# Changing a nanobody against a YceI family protein

The target is a YceI family protein from Dyadobacter.

Target sequence: MLAFCMLPFSCIKDHKVEHFIIDKSASAMEWKGYLKDGSGNNGTIKVTGRLFAAEPGMITGGQISFPLSSLININLPTDELKQQLIHHLQSRDFFDMATYPHIRFDIISMVPDKDISHTYHVAGELIMLGKSNPVSFPVKIKLQGERLEVTGETGIDRTLWGMNYASDESAPDGMYVKPGIDVQFKVVALRKVH

Starting nanobody, numbered sequentially rather than by an antibody scheme: QVQLQESGGGLVQAGGSLRLSCTYSGQTSSIEIMGWFRQAPGKERETVATIKFSDGSTQYADAVKGRFTISRDNAKDTVYLEMNSLKPEDTAVYYCASWRSVGKSFFQSNWGQGTQVTVSS

Modelled complex:
């Protein structure tokens, strides 16, 4: 009788919330920026943080972080040019890493698509340059045992965060980079063990 | 706009040679670097060779040093890749590309449709 009273409170309250820790080495976000003619540059950034799930494994939230120190360019032809681009992206012209070392995404909701299985509509707040704006996009979610995989893609208008370098479309082509950034991602997270 | 067209690919036996050509046209005064990258099925793209327009300096991937030569014929608006001592691992689609500065950063401005090189043993 006494053991029954002492144990149920803790067990009942702790069953409902699961944490999945993002596996930085298995996760990636690819970014693509464009010139007016559709050519441009691409690269990656690391993904860290955690996802929150209700039983049985339904994602209800998340706190995701993208360390700007992990920015990589893929397509430039030399390491010198890759580093020059990455240092520029980290500067006050773009992400201002010295002031804001991480991009953050806070998941507010994940709603199942009514027609497409395994597809969810994510809504959340993307924080860049100290400013928060709502974003939403579809994702696919797979759960295999302890491993959660989230994939998707979306577009971001960098000027909504005040990232205005080379954003004047009326400027000469040598001084214009499209505001739109395309991102494509795979996020792998592992169920936290006690 | 810069337009790029590759040619010269084909099937060749190991130890053989090919010369790839890349003709460039359009707003070519903006080109600062040209070069070649390749991609085999299931592999990441890799830069093979580059040539800087300002001084003619070249760079090569380690896997092709001593076997491949990049050159430019300014009169014909063409960049060449001379490939000698070809190996089966050189089998890929080869693309030429151009790069230029936009503000403080370089961008890949264009690349062609690619040309297939197949090296049989």

Every structure and outcome here comes from computation, not from a laboratory measurement.

1. From what the model says, Gln108→Thr in CDR3 likely enhances binding. Gln108 hydrogen-bonds to the target's Gly40, Asn41 and Asn75, whereas threonine bonds to Asp37 and Ser39. The whole nanobody also shifts: its Lys52 gains a salt bridge to target Glu80, while its Val102 leaves Leu35 and Met175. The benefit may therefore come from the new pose as much as from threonine itself. This variant becomes the parent sequence.

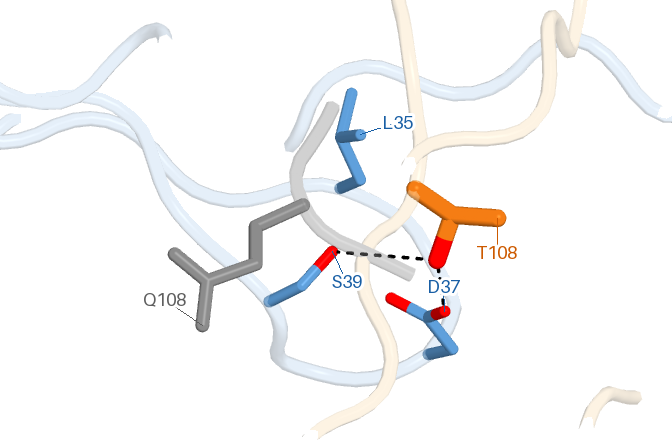
Gln108→Thr near target Leu35, Asp37 and Ser39, with the old binder laid onto the new pose, the old side chain gray, the new one orange and target residues blue. These views use one predicted model apiece and draw its polar contacts as dashes; the description keeps to bonds found in a majority of the models.

2. For the Lys104→Arg variant in CDR3, predicted affinity stays level with the parent sequence. Both side chains lie against the target's His88 and form a salt bridge with Asp93. One long, positive residue seems to stand in for the other, and the parent keeps lysine.

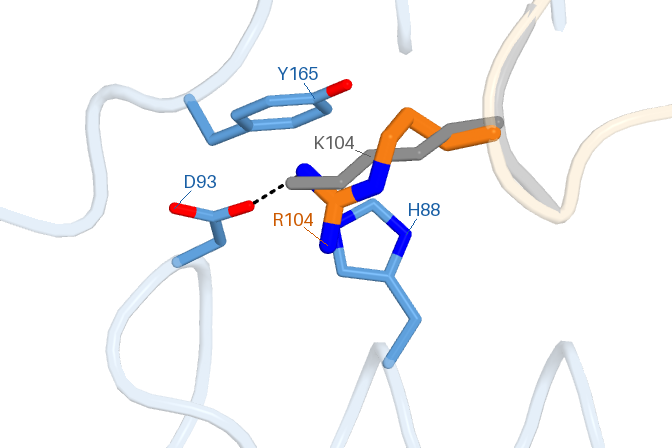
Lys104→Arg beside target His88, Asp93 and Tyr165.

3. Together, Ser105→Tyr, Phe107→Ile and Ser109→Thr in CDR3 strongly disfavor predicted binding. In the parent, Ser105 sits against the target's helix at Gln84 and His88, Phe107 meets Leu81, and Ser109 grazes Ser39. The variant has no reliable modelled pose. Tyrosine may crowd the helix, or isoleucine may fail to replace the broad ring, but the effects cannot be separated. All three changes are dropped.

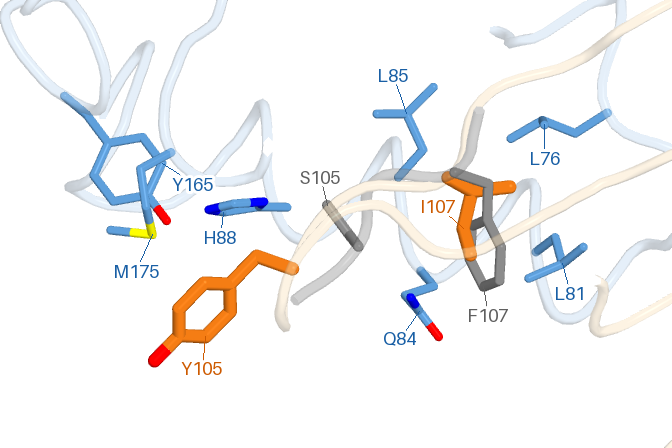
Phe107→Ile and Ser105→Tyr, with target residues including Leu81, Gln84 and His88.

4. Thr50→Ile and Lys52→Arg in CDR2, with Ser109→Gly in CDR3, are expected to leave affinity about intact. Isoleucine only brushes the target's Pro77 and Thr78, where threonine rested on Pro77. Arginine preserves the salt bridge to target Glu80, and glycine is as marginal at Ser39 as serine was. Little is gained or lost, and the parent stays.

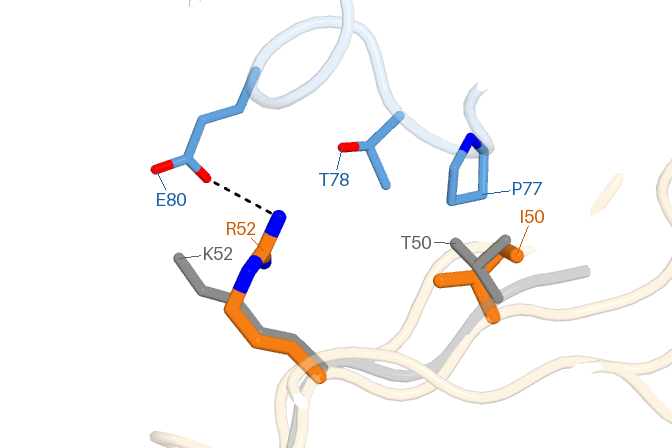
Thr50→Ile and Lys52→Arg near target Pro77, Thr78 and Glu80.

5. Predicted affinity for Thr108→Phe in CDR3 is essentially unaltered. The hydrogen bonds to the target's Asp37 and Ser39 give way to ring packing against Leu35 and Asp37, while the binder's Ser109 gains a backbone hydrogen bond to Ser39. This looks like an even trade between polar and nonpolar contacts. Threonine remains in the parent.

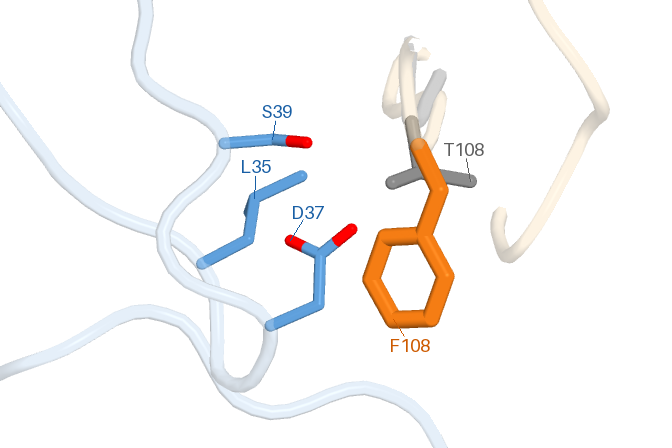
Thr108→Phe beside target Leu35, Asp37 and Ser39.

6. If you make Trp99→Tyr in CDR3, predicted binding goes up. Tryptophan rests on the target's Pro77, while the smaller tyrosine covers both Leu76 and Pro77. The pose moves again: framework Thr47 now packs against Pro77 and hydrogen-bonds to its backbone, and the binder's Arg100 reaches the backbone of target Asp173. The binder's Lys52 loses its salt bridge to Glu80. A slimmer ring may let the nanobody settle better around this hydrophobic loop. Tyr99 is carried forward.

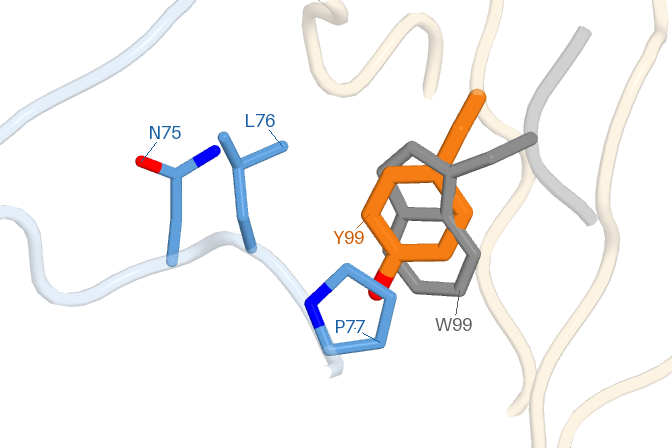
Trp99→Tyr at target Asn75, Leu76 and Pro77.

7. From what the model says, Ile33→Leu in CDR1, with Tyr99→Arg and Arg100→Leu in CDR3, likely diminishes binding sharply. No dependable pose emerges. Ile33 only skims the target's Leu81 in the parent, so the CDR3 changes are the likelier causes. One puts a charge where a ring covered Leu76 and Pro77, and the other removes the side chain that bonded to Asp173. Neither is tested alone, and the variant is set aside.

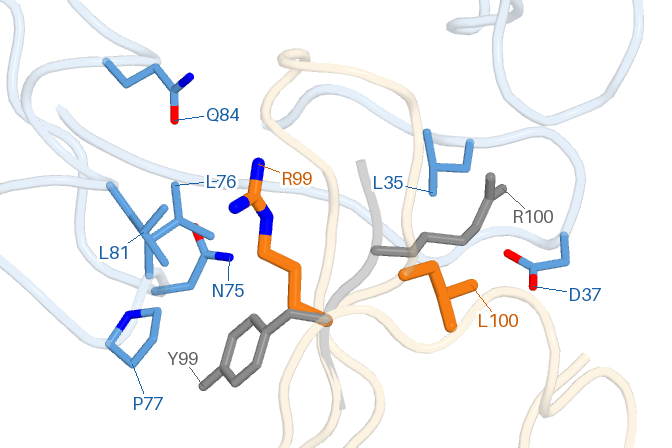
Tyr99→Arg and Arg100→Leu, with the variant laid onto the earlier pose, near target residues including Asp37, Leu76 and Pro77.

8. For the Phe107→Asp variant in CDR3, predicted affinity falls steeply. The parent's phenylalanine lies against the target's Leu35, Gly40, Asn41 and Val177, and with aspartate the model cannot place the binder with confidence. A short, charged side chain probably both forfeits that packing and is costly to bury beside leucine and valine. Phe107 stays.

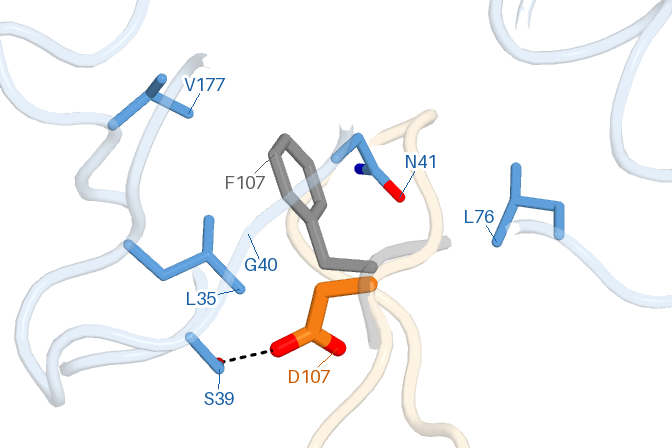
Phe107→Asp among target residues including Leu35, Gly40, Asn41 and Val177.

9. Val102→Asn, Thr108→Gln and Ser109→Thr, all in CDR3, together favor predicted binding. Asparagine touches the target's Leu35 and the loop around Gly174 more lightly than valine did. The restored Gln108 bonds to Gly40 and Asn75, as threonine does in the parent's pose, and position 109 still only grazes Ser39. The clearer gains lie elsewhere: the binder's Tyr99 hydrogen-bonds to the backbone of Asn75, and its Arg100 forms a salt bridge with Asp37 and leans on Ser39. The loop may be seating itself better, though no single change can take the credit. All three enter the parent sequence.

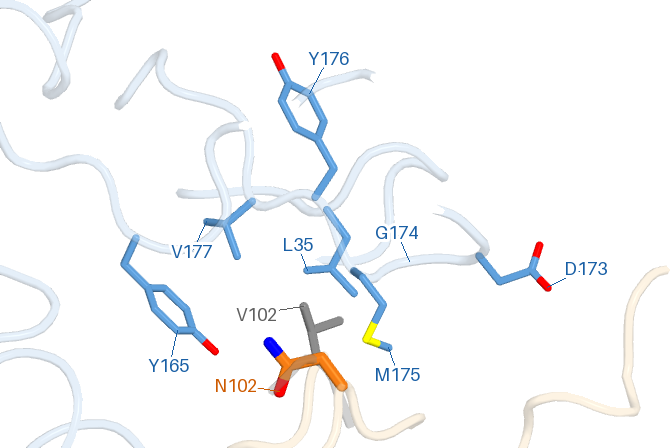
Val102→Asn near target residues including Leu35, Gly174, Met175 and Val177.

10. Thr109→Glu in the binder's CDR3 is expected to leave affinity much as it is. Either residue makes only glancing contact with the target's Ser39, which probably explains why a charge is tolerated here. The binder's Ser105 regains a hydrogen bond to target His88 without evident benefit. The parent keeps threonine.

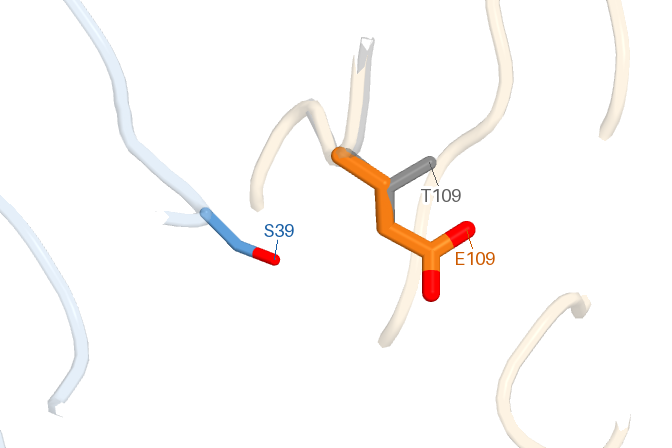
Thr109→Glu next to target Ser39.

11. Predicted affinity for Thr50→Arg in CDR2, with Phe106→Ile and Thr109→Asn in CDR3, is badly compromised. The contacts do not explain why. Arginine packs against the target's Thr78 as well as Pro77, isoleucine adds Leu76 while keeping Leu81 and the backbone bond to Asn41, and asparagine hydrogen-bonds to Ser39. The binder's Ser105 trades packing on Leu85 for a bond to His88. More contacts need not mean a better fit, and none of these changes is kept.

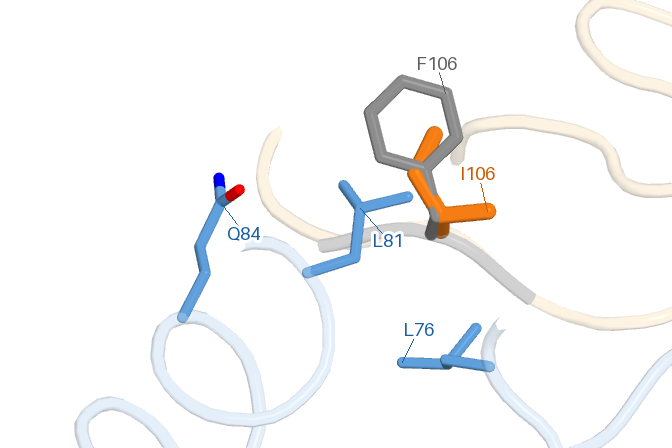
Phe106→Ile beside target Leu76, Leu81 and Gln84.

12. If you make Tyr99→Trp, Asn102→Val and Lys104→Arg in CDR3, predicted binding goes down a long way. Tryptophan holds the target's Pro77 but loses Leu76 and the bond to Asn75. Valine packs more closely on Gly174, Met175 and Val177, while the binder's Arg100 lets go of Asp37 and Ser39. Arg104 stays on His88 but lacks the salt bridge to Asp93. Since arginine at 104 was harmless in variant 2, the two reversions are the stronger suspects. The parent stands.

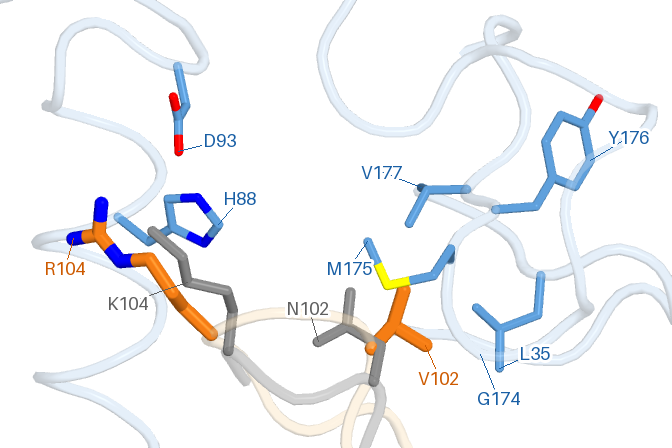
Lys104→Arg and Asn102→Val, with target residues including His88, Asp93, Gly174 and Met175.

13. From what the model says, Glu32→Tyr in CDR1, with Asn102→Val and Ser105→Gly in CDR3, likely weakens binding a great deal. Unlike glutamate, Tyr32 engages the target, bonding to Glu80 and packing against Leu81. Valine rests on Met175, and glycine loosens serine's contact with Leu85. The pose shifts, pulling the binder's Thr47 off Pro77 and breaking the bond from its Tyr99 to Asn75. The new contacts apparently do not make up for that lost grip, and the variant is discarded.

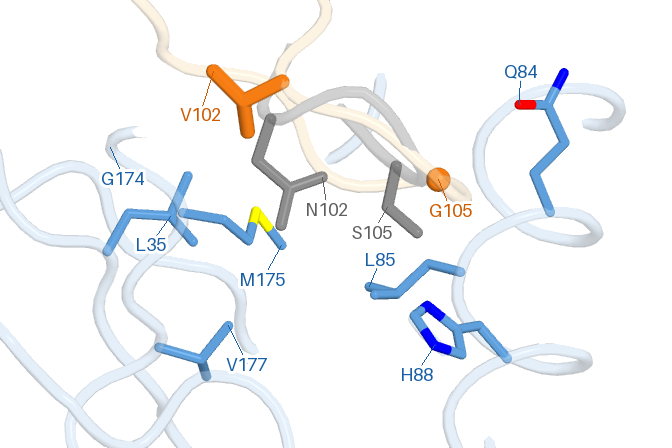
Asn102→Val and Ser105→Gly, with target residues including Gln84, Leu85 and Met175.

14. For the variant with Asn102→Arg, Phe106→Pro and Gln108→Met in CDR3, predicted affinity falls heavily. The model finds no convincing pose. Proline removes the ring that meets the target's Leu81, and its lack of a backbone NH could disrupt the bond to Asn41. Arginine adds bulk and charge near Leu35, and methionine lacks the amide that bonds to Asn75. Any of these could contribute, and the parent is retained.

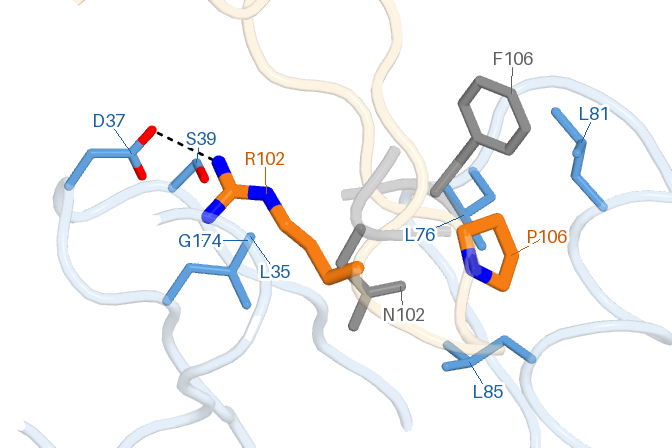
Phe106→Pro and Asn102→Arg, with target residues including Leu35, Leu81 and Gly174.

15. Lys104→Gln in CDR3 has a roughly neutral influence on predicted binding. Glutamine keeps the backbone hydrogen bond to the target's Gln84 and the packing against His88, but gives up the salt bridge to Asp93. The binder's Asn102 gains a bond to target Gly174, and its Ser105 slips off Leu85. The charge seems dispensable, or at least easily compensated. The parent keeps lysine.

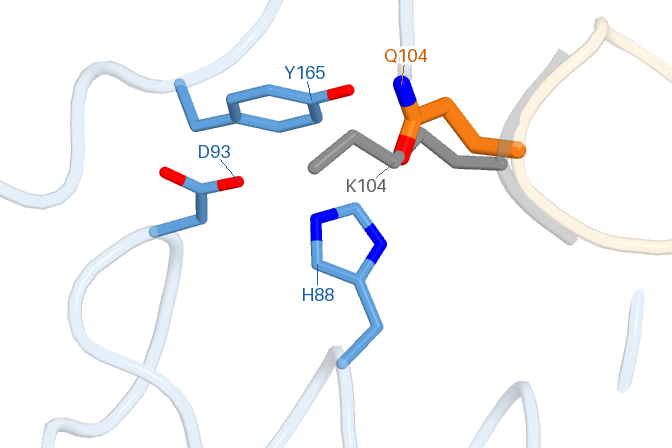
Lys104→Gln beside target His88, Asp93 and Tyr165.

The best design overall is variant 9, which differs from the start by Trp99→Tyr, Val102→Asn and Ser109→Thr. It is predicted to bind far better than the starting nanobody, with a confidently modelled interface.

Final sequence: QVQLQESGGGLVQAGGSLRLSCTYSGQTSSIEIMGWFRQAPGKERETVATIKFSDGSTQYADAVKGRFTISRDNAKDTVYLEMNSLKPEDTAVYYCASYRSNGKSFFQTNWGQGTQVTVSS

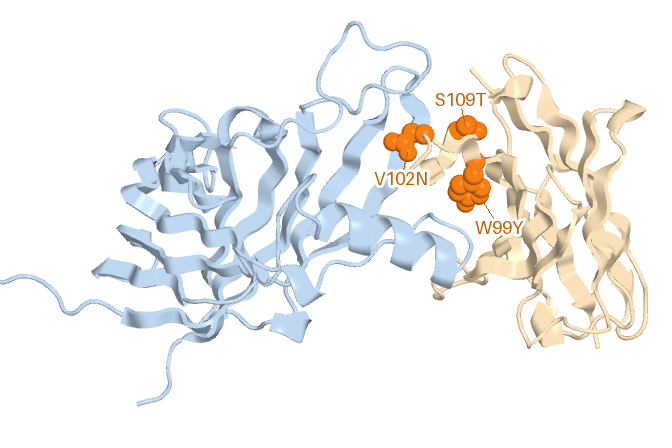
The final complex, with the target pale blue, the binder pale orange and the side chains that differ from the start shown as orange spheres.

Against this target, the predictions favor a binder that grips the Asn75–Pro77 loop while laying CDR3 along the Ser39–Asn41 strand. Tyrosine at binder position 99 does better than tryptophan, covering Leu76 and Pro77, with the binder's Phe37, Thr47 and Thr50 also gathered around that proline. Position 107 appears to need a large hydrophobic side chain such as phenylalanine against target Leu35 and the strand. The binder's Phe106 and Gln108 supply backbone hydrogen bonds to that strand, and Phe106 also packs against target Leu81.

The best design also pairs its Arg100 with target Asp37, and has a polar asparagine at 102 and a small serine at 105, though none of these is tested alone. Other binder positions are more forgiving: 104 accepts lysine or glutamine against His88, 108 accepted threonine and phenylalanine in an earlier parent, and 109 tolerates quite different residues.

The clearest thing to avoid is aspartate at binder position 107. With less certainty, because they came in combinations, the predictions also argue against arginine at 50 or 99, replacing Phe106, returning to valine at 102, and any new contact that pulls the binder away from the target's Asn75 and Pro77.